The binder covers a mostly helical surface of endoribonuclease YbeY from Nitrosomonadales, where aliphatic side chains lie among lysines and adjoining loops. It is a 63-residue minibinder that meets this surface mainly with four strands and the loop between the first two.

Target sequence: MIRVHIQDVINKKNALTGPVCKKIFSSVWKKDAEITVRITAASESQELNHHYRNQNKPTNILSFNIESNKSLIGDLVLCHDIVKKEAKAQNKKIKDHYIHLVLHGFLHLMGHDHINEKDRLIMEKIEIKTLKLFNIQNPYISHD

Starting binder sequence: MIRLRKIFEQDFPHFYMMAFKAEINGKEYIMAVVEENGEKEVFLTSDTPEEYRPELERLGKQQ

Computed backbone of the complex, before any changes:
Amino acid sequence: MIRVHIQDVINKKNALTGPVCKKIFSSVWKKDAEITVRITAASESQELNHHYRNQNKPTNILSFNIESNKSLIGDLVLCHDIVKKEAKAQNKKIKDHYIHLVLHGFLHLMGHDHINEKDRLIMEKIEIKTLKLFNIQNPYISHD
Amino acid sequence: MIRLRKIFEQDFPHFYMMAFKAEINGKEYIMAVVEENGEKEVFLTSDTPEEYRPELERLGKQQ
Repeated sequence: MIRVHIQDVINKKNALTGPVCKKIFSSVWKKDAEITVRITAASESQELNHHYRNQNKPTNILSFNIESNKSLIGDLVLCHDIVKKEAKAQNKKIKDHYIHLVLHGFLHLMGHDHINEKDRLIMEKIEIKTLKLFNIQNPYISHD
Repeated sequence: MIRLRKIFEQDFPHFYMMAFKAEINGKEYIMAVVEENGEKEVFLTSDTPEEYRPELERLGKQQ
């Protein structure tokens, strides 16, 4: 069973809902999970990114895994201002960009990574196949 | 001569995925194989030499 807790700190309404996130996560995960999805402001994103990643700037999403033998437990923290800025720059609907980022963060909680070419190919293909279920175009088409 | 080594395999709710390292002339390349609805697709990294792509696709579809 996948349980999702939404924390919309900035009250920007319906960027992501619990049911939408549960559908996204269940498309790539068959086991138990408990995920908190937090939508926050740039100040908190920057503080977390600085504290945990040593990068003193806000970022689009941060993933925090909690180790468990039986269940996937973790937090996904999205910075609304960065998500909105990126969606506009890429001519994407904000909701579609949120869905991509929350899927991306969940794959990181599952243990996926994109540091090297192998992990990047695997992760991107999972994302492309999954996003197709939500009628979202391949976000990696423009690779010149 | 191409040598394949499986490095990733997972059964997702909607598709099955494998990934391989393909060793060609001392260099390693990545091949992903995705199976959905009985159909297999092969994906190669952009640095994969063109001359080996047909054989890699055939090998991937045999997996």

All structures and outcomes here are computed predictions, and none has been tested in the laboratory. Each mutant is made from the best design so far and compared with it. Replacements are always in the binder, and target residues are identified as such.

## Mutant 1: positions 12 and 15

With F12L and F15H, predicted affinity falls. In the starting design, F12 on strand 1 rests against target V28 and I126, while F15 on strand 2 meets target I126 and K129. The mutant cannot be placed reliably, so its contacts are unknown. A smaller leucine and a more polar histidine may cover the nonpolar surface around target I126 less well. Neither is kept.

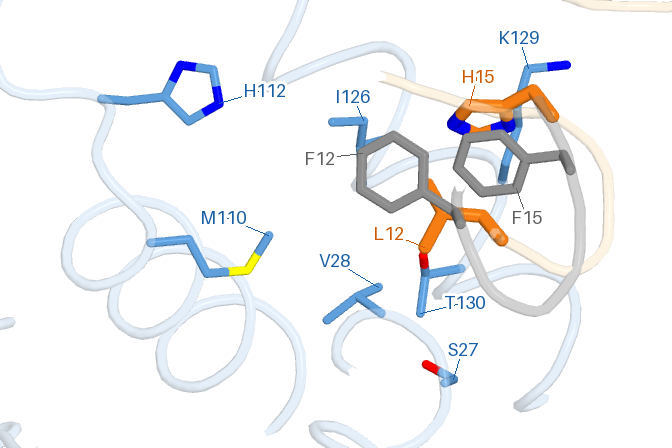
F12L and F15H near target V28, I126 and K129, with old side chains in gray, new ones in orange and target residues in blue. Each close-up shows one of several predicted models, with close polar atoms joined by dashes; some don't hold up in repeat predictions, and the text doesn't count them.

## Mutant 2: positions 8, 15 and 43

F8Y, F15Q and F43L are made together, and predicted affinity falls. Originally F8 on strand 1 contacts target H112 and I122, F15 covers target I126 and K129, and F43 on strand 4 lies against target K125. No dependable binding mode emerges. Added polarity beside the target's isoleucines could be responsible, though the three effects cannot be separated. The starting design stays.

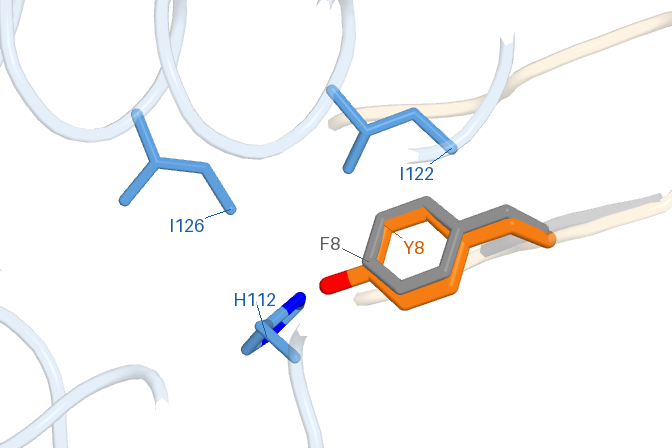
F8Y, laid onto the earlier design's pose, beside target H112, I122 and I126.

## Mutant 3: positions 7 and 13

Combining I7Q with P13W makes predicted affinity fall, and both are dropped. I7 on strand 1 ordinarily touches target K118, and P13 in the loop fits against target S27, V28 and K30. The mutant's position on the target is uncertain. Tryptophan is much bulkier than proline and lacks its backbone constraint, so the loop may fit less well. Glutamine also makes position 7 polar.

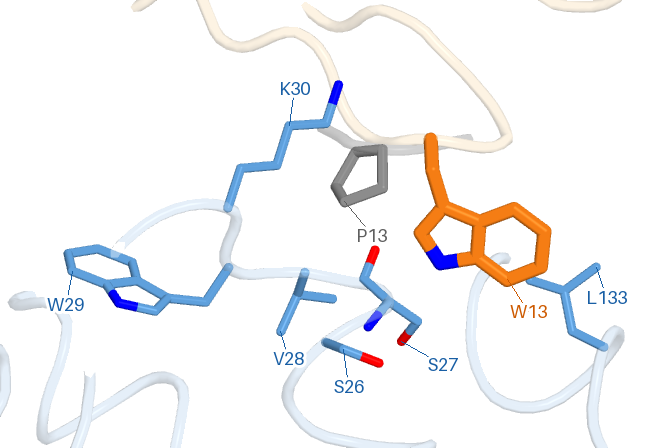
P13W beside target S27, V28, W29 and K30.

## Mutant 4: positions 8 and 14

After F8S and H14Q, predicted affinity falls. The starting contacts are F8 with target H112 and I122, and the loop residue H14 with target S27 and L133. The new complex is too uncertain to read. Serine is probably too short to fill the space of a phenyl ring, and losing the histidine ring may add to the cost. The pair is discarded.

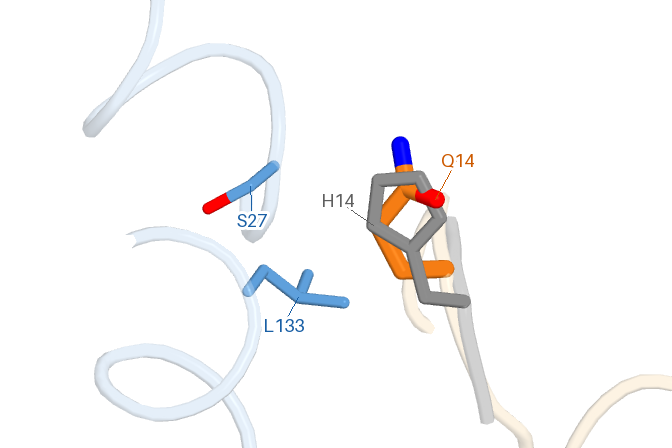
H14Q with target S27 and L133.

## Mutant 5: positions 8 and 11

This mutant carries F8T and D11W, and its predicted affinity falls. It gives up the ring that meets target H112 and I122, along with the strand 1 carboxylate that forms a salt bridge with target K30. Either loss could matter, but there is no trustworthy arrangement to inspect. The starting design is retained.

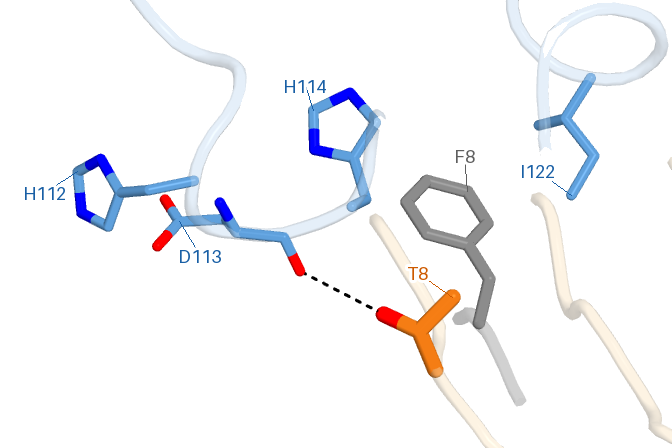
F8T near target H112, D113, H114 and I122.

## Mutant 6: positions 13 and 30

When P13W is paired with I30Q, predicted affinity falls, and neither is adopted. Binder I30 on strand 3 normally lies against target K118 and L121, and a polar amide plausibly suits that leucine less well. The loop also loses the proline that meets target S27, V28 and K30. Where this mutant sits is unresolved, so both explanations are tentative.

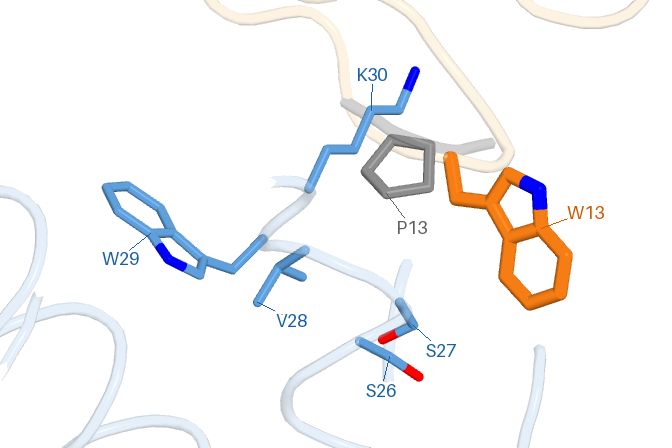
P13W alongside the target stretch from S26 to K30.

## Mutant 7: positions 4, 14 and 17

L4K, H14G and M17L bring a fall in predicted affinity and are set aside. L4 on strand 1 has no steady target contact, H14 touches target S27 and L133, and M17 on strand 2 reaches target I122 and I126. The mutant has no well-defined placement. Glycine may loosen the loop, and branched leucine may fit less easily than flexible methionine.

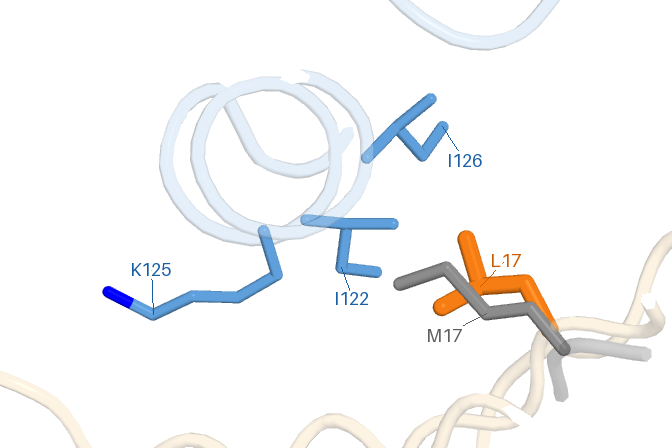
M17L near target I122, K125 and I126.

## Mutant 8: positions 13 and 30

With P13T and I30F in place, predicted affinity falls. The proline's contacts with target S27, V28 and K30 and the isoleucine's with target K118 and L121 cannot be compared with new ones, because the modelled complex is unreliable. Threonine may relax the loop, and the effect of phenylalanine alone cannot be judged. The starting design remains the best so far.

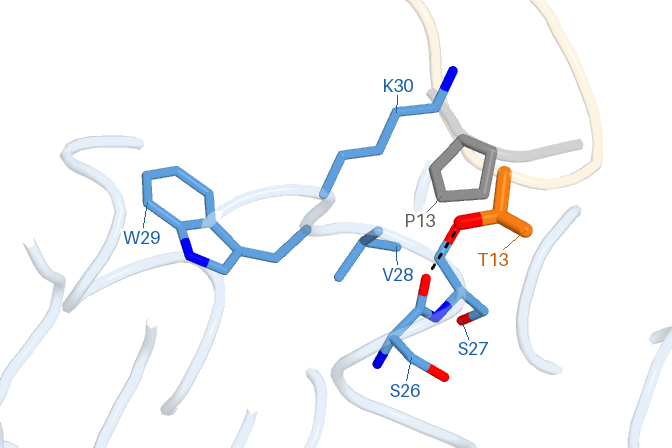
P13T beside target S27, V28 and K30.

## Mutant 9: positions 12 and 15

The replacements are F12R and F15N, and predicted affinity falls. Both original rings contact target I126, with F12 also reaching target V28 and F15 target K129. No clear docking arrangement results. A charged arginine and a short, polar asparagine are probably poor partners for this largely hydrocarbon surface, and they are not carried forward.

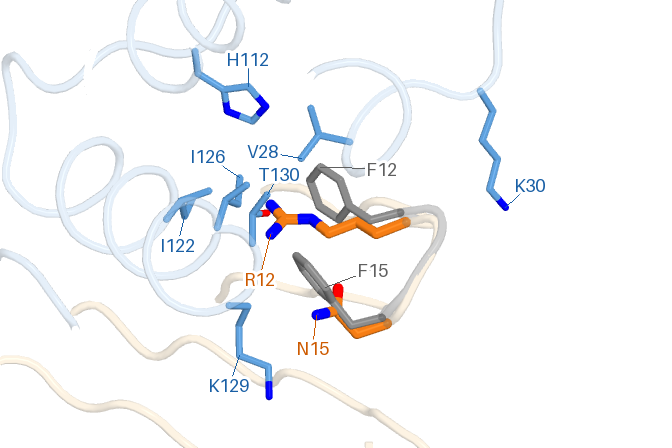
F12R and F15N, laid onto the earlier design's pose, near target V28, I126 and K129.

## Mutant 10: positions 32 and 43

With A32I and F43D, predicted affinity rises sharply. On strand 3, A32 touches only target L121, whereas the larger I32 also reaches target K125. On strand 4, D43 keeps the phenylalanine's contact with that lysine and adds a salt bridge to it. Binder T45 loses its contact with target E117.

Lysine has a hydrocarbon stem and a positive tip, so the pair may work by giving each part a suitable partner. Neither replacement is tested alone. Both are kept in the new best design so far.

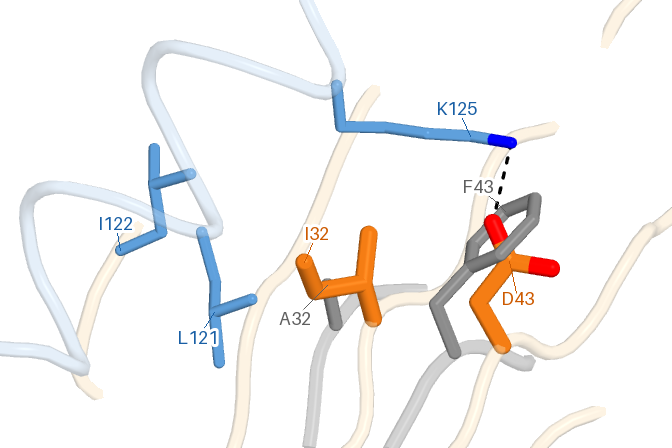
A32I and F43D with target L121, I122 and K125.

## Mutant 11: positions 8, 12 and 15

Adding F8K, F12Y and F15Y makes predicted affinity fall steeply. Between them, the three phenylalanines cover target V28, H112, I122, I126 and K129, while the mutant's contacts cannot be assigned with confidence. A charge and two hydroxyl groups would probably be costly to bury against the valine and isoleucines. Mutant 10 remains the best design so far.

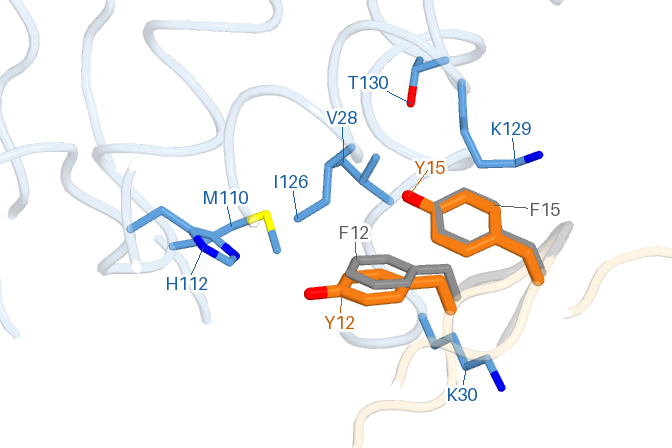
F12Y and F15Y near target V28, I126 and K129.

## Mutant 12: positions 8 and 17

F8Y with M17P produces a large fall in predicted affinity, and both are rejected. In the best design so far, M17 spans target I122, K125 and I126, and F8 meets target H112 and I122. The mutant finds no convincing position. Proline lacks a backbone amide hydrogen and could distort strand 2, while the tyrosine hydroxyl may carry its own penalty.

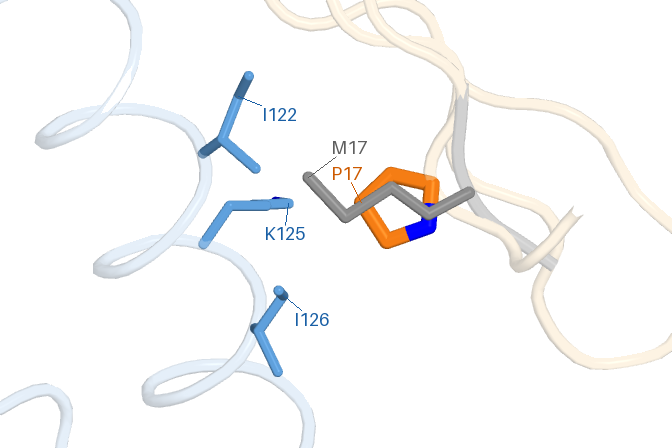
M17P, laid onto the earlier design's pose, with target I122, K125 and I126.

## Mutant 13: positions 8 and 13

On introducing F8H and P13D, predicted affinity falls a long way. H8 still touches target I122 but loses target H112. D13 trades the proline's fit against target S27, V28 and K30 for a salt bridge to that lysine, and binder D11 loses its own bridge to it. Elsewhere, H14 gains a hydrogen bond to target T130, and D43 loses its packing against target K125.

The likely reading is that nonpolar contact is sacrificed while a salt bridge merely changes hands. Mutant 10 stays.

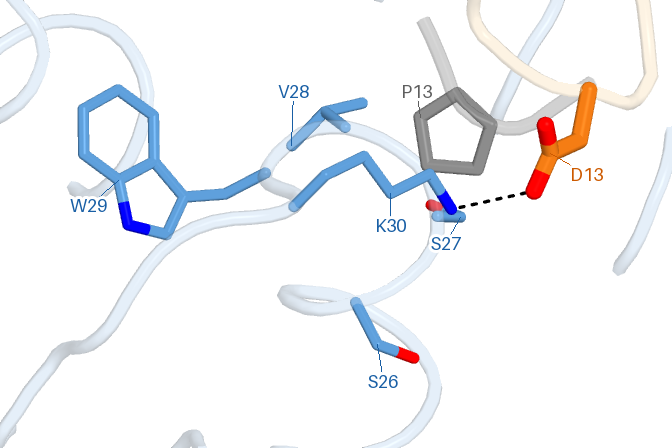
P13D beside target S27, V28 and K30.

## Mutant 14: positions 5, 22 and 30

R5K, A22V and I30L come together, and predicted affinity rises. Position 5 on strand 1 and position 22 on strand 2 make no steady target contact before or after, and L30 meets target K118 and L121 just as isoleucine does. Binder E28 gains a salt bridge to target K118, while packing is lost between I32 and target L121 and between D43 and target K125. These mixed changes do not clearly explain the gain. All three replacements are carried forward.

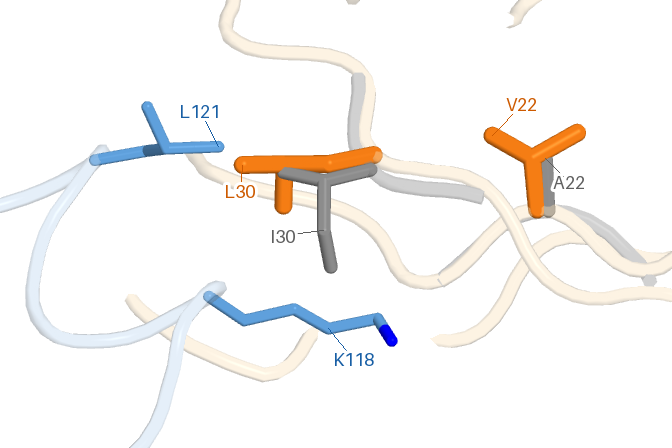
I30L and A22V, shown with target K118 and L121.

## Mutant 15: positions 21 and 30

Following K21D and L30F, predicted affinity rises. K21 on strand 2 only grazes target K118, a like charge, whereas D21 forms a salt bridge with it. F30 keeps the leucine's contacts with target K118 and L121 and extends to target I122. I32 regains target L121 and E41 gains a bridge to target K129, although I7 loses contact with target K118.

Better charge matching and broader nonpolar coverage may both help. F30 also appears in mutant 8, where predicted affinity falls, so the accompanying residues seem to matter. This becomes the best design so far.

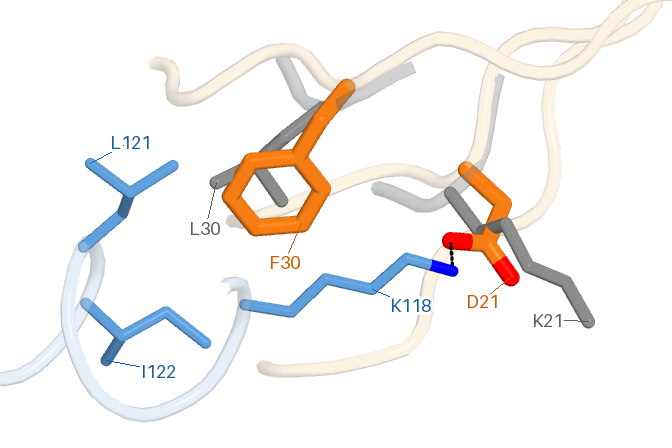
L30F and K21D with target K118, L121 and I122.

## Mutant 16: positions 32 and 43

I32A and D43F restore two starting residues, and predicted affinity falls sharply. Where I32 contacts target L121 and K125, alanine only brushes the lysine. F43 lies against target K125 but cannot form the aspartate's salt bridge, and E41 loses its bridges to target K125 and K129. New contacts from I7 and D21 to target K118, and a backbone hydrogen bond between D11 and target K30, apparently fail to compensate. This supports I32 and D43 as a pair, and both stay.

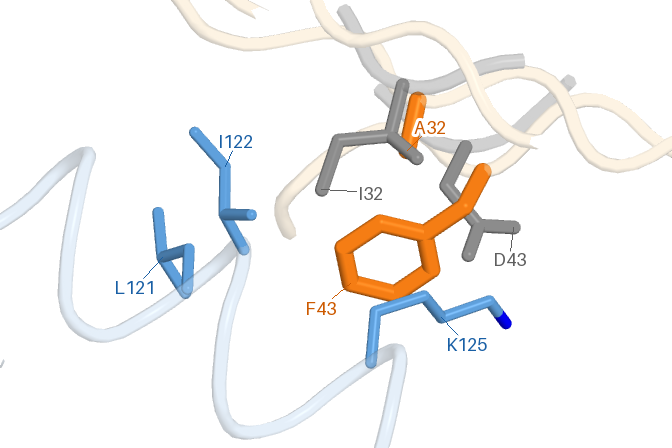
I32A and D43F near target L121, I122 and K125.

## Mutant 17: positions 13, 19 and 30

With P13S, A19M and F30T, predicted affinity falls heavily. S13 hydrogen bonds to the backbone of target S26 and S27 and still touches the latter, but lacks the proline's contacts with target V28 and K30. M19 on strand 2 adds target K118 to the alanine's contact with target I122. T30 scarcely reaches target K118 and L121 and loses target I122.

I7 and H14 gain contacts with target K118 and T130 respectively, but F8 loses target H112 and M17 loses target I126. The lost packing probably outweighs the additions, and none of the replacements is kept.

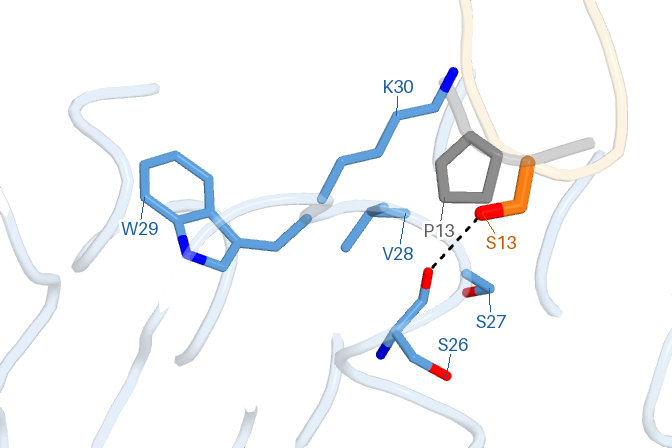
P13S alongside target S26, S27, V28 and K30.

## What the predictions favor

Mutant 15 is the best design overall, with a confidently modelled interface and predicted affinity far above that of the start. It differs from the start by R5K, K21D, A22V, I30F, A32I and F43D.

Final binder sequence: MIRLKKIFEQDFPHFYMMAFDVEINGKEYFMIVVEENGEKEVDLTSDTPEEYRPELERLGKQQ

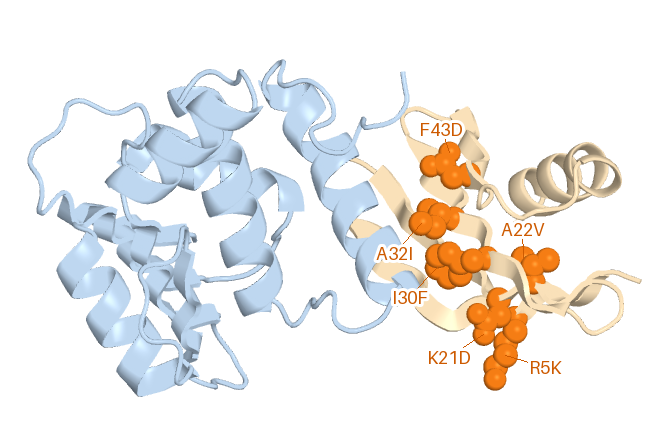
The whole final complex, with the target in pale blue, the binder in pale orange and side chains that differ from the start as orange spheres.

The predictions favor a hydrophobic center on the binder. Phenylalanines at 8, 12 and 15, with M17 and A19, cover target V28, H112, I122 and I126. Substantial nonpolar side chains at 30 and 32 extend that cover over target L121 and the neighboring lysines. In the loop, P13 fits against target S27, V28 and K30, and H14 reaches target L133.

Around this center, they favor acidic side chains facing the target's lysines: D11 for target K30, D21 for target K118, E41 and D43 for target K125, and E36 and E41 for target K129.

Because every mutant combines replacements, advice on single positions is an inference. With that limit, the predictions argue against polar or charged replacements at 8, 12 and 15, even tyrosine, and against removing the loop proline or putting a proline at 17. They also disfavor a polar residue at 30, and shrinking position 32 while giving up the acid at 43.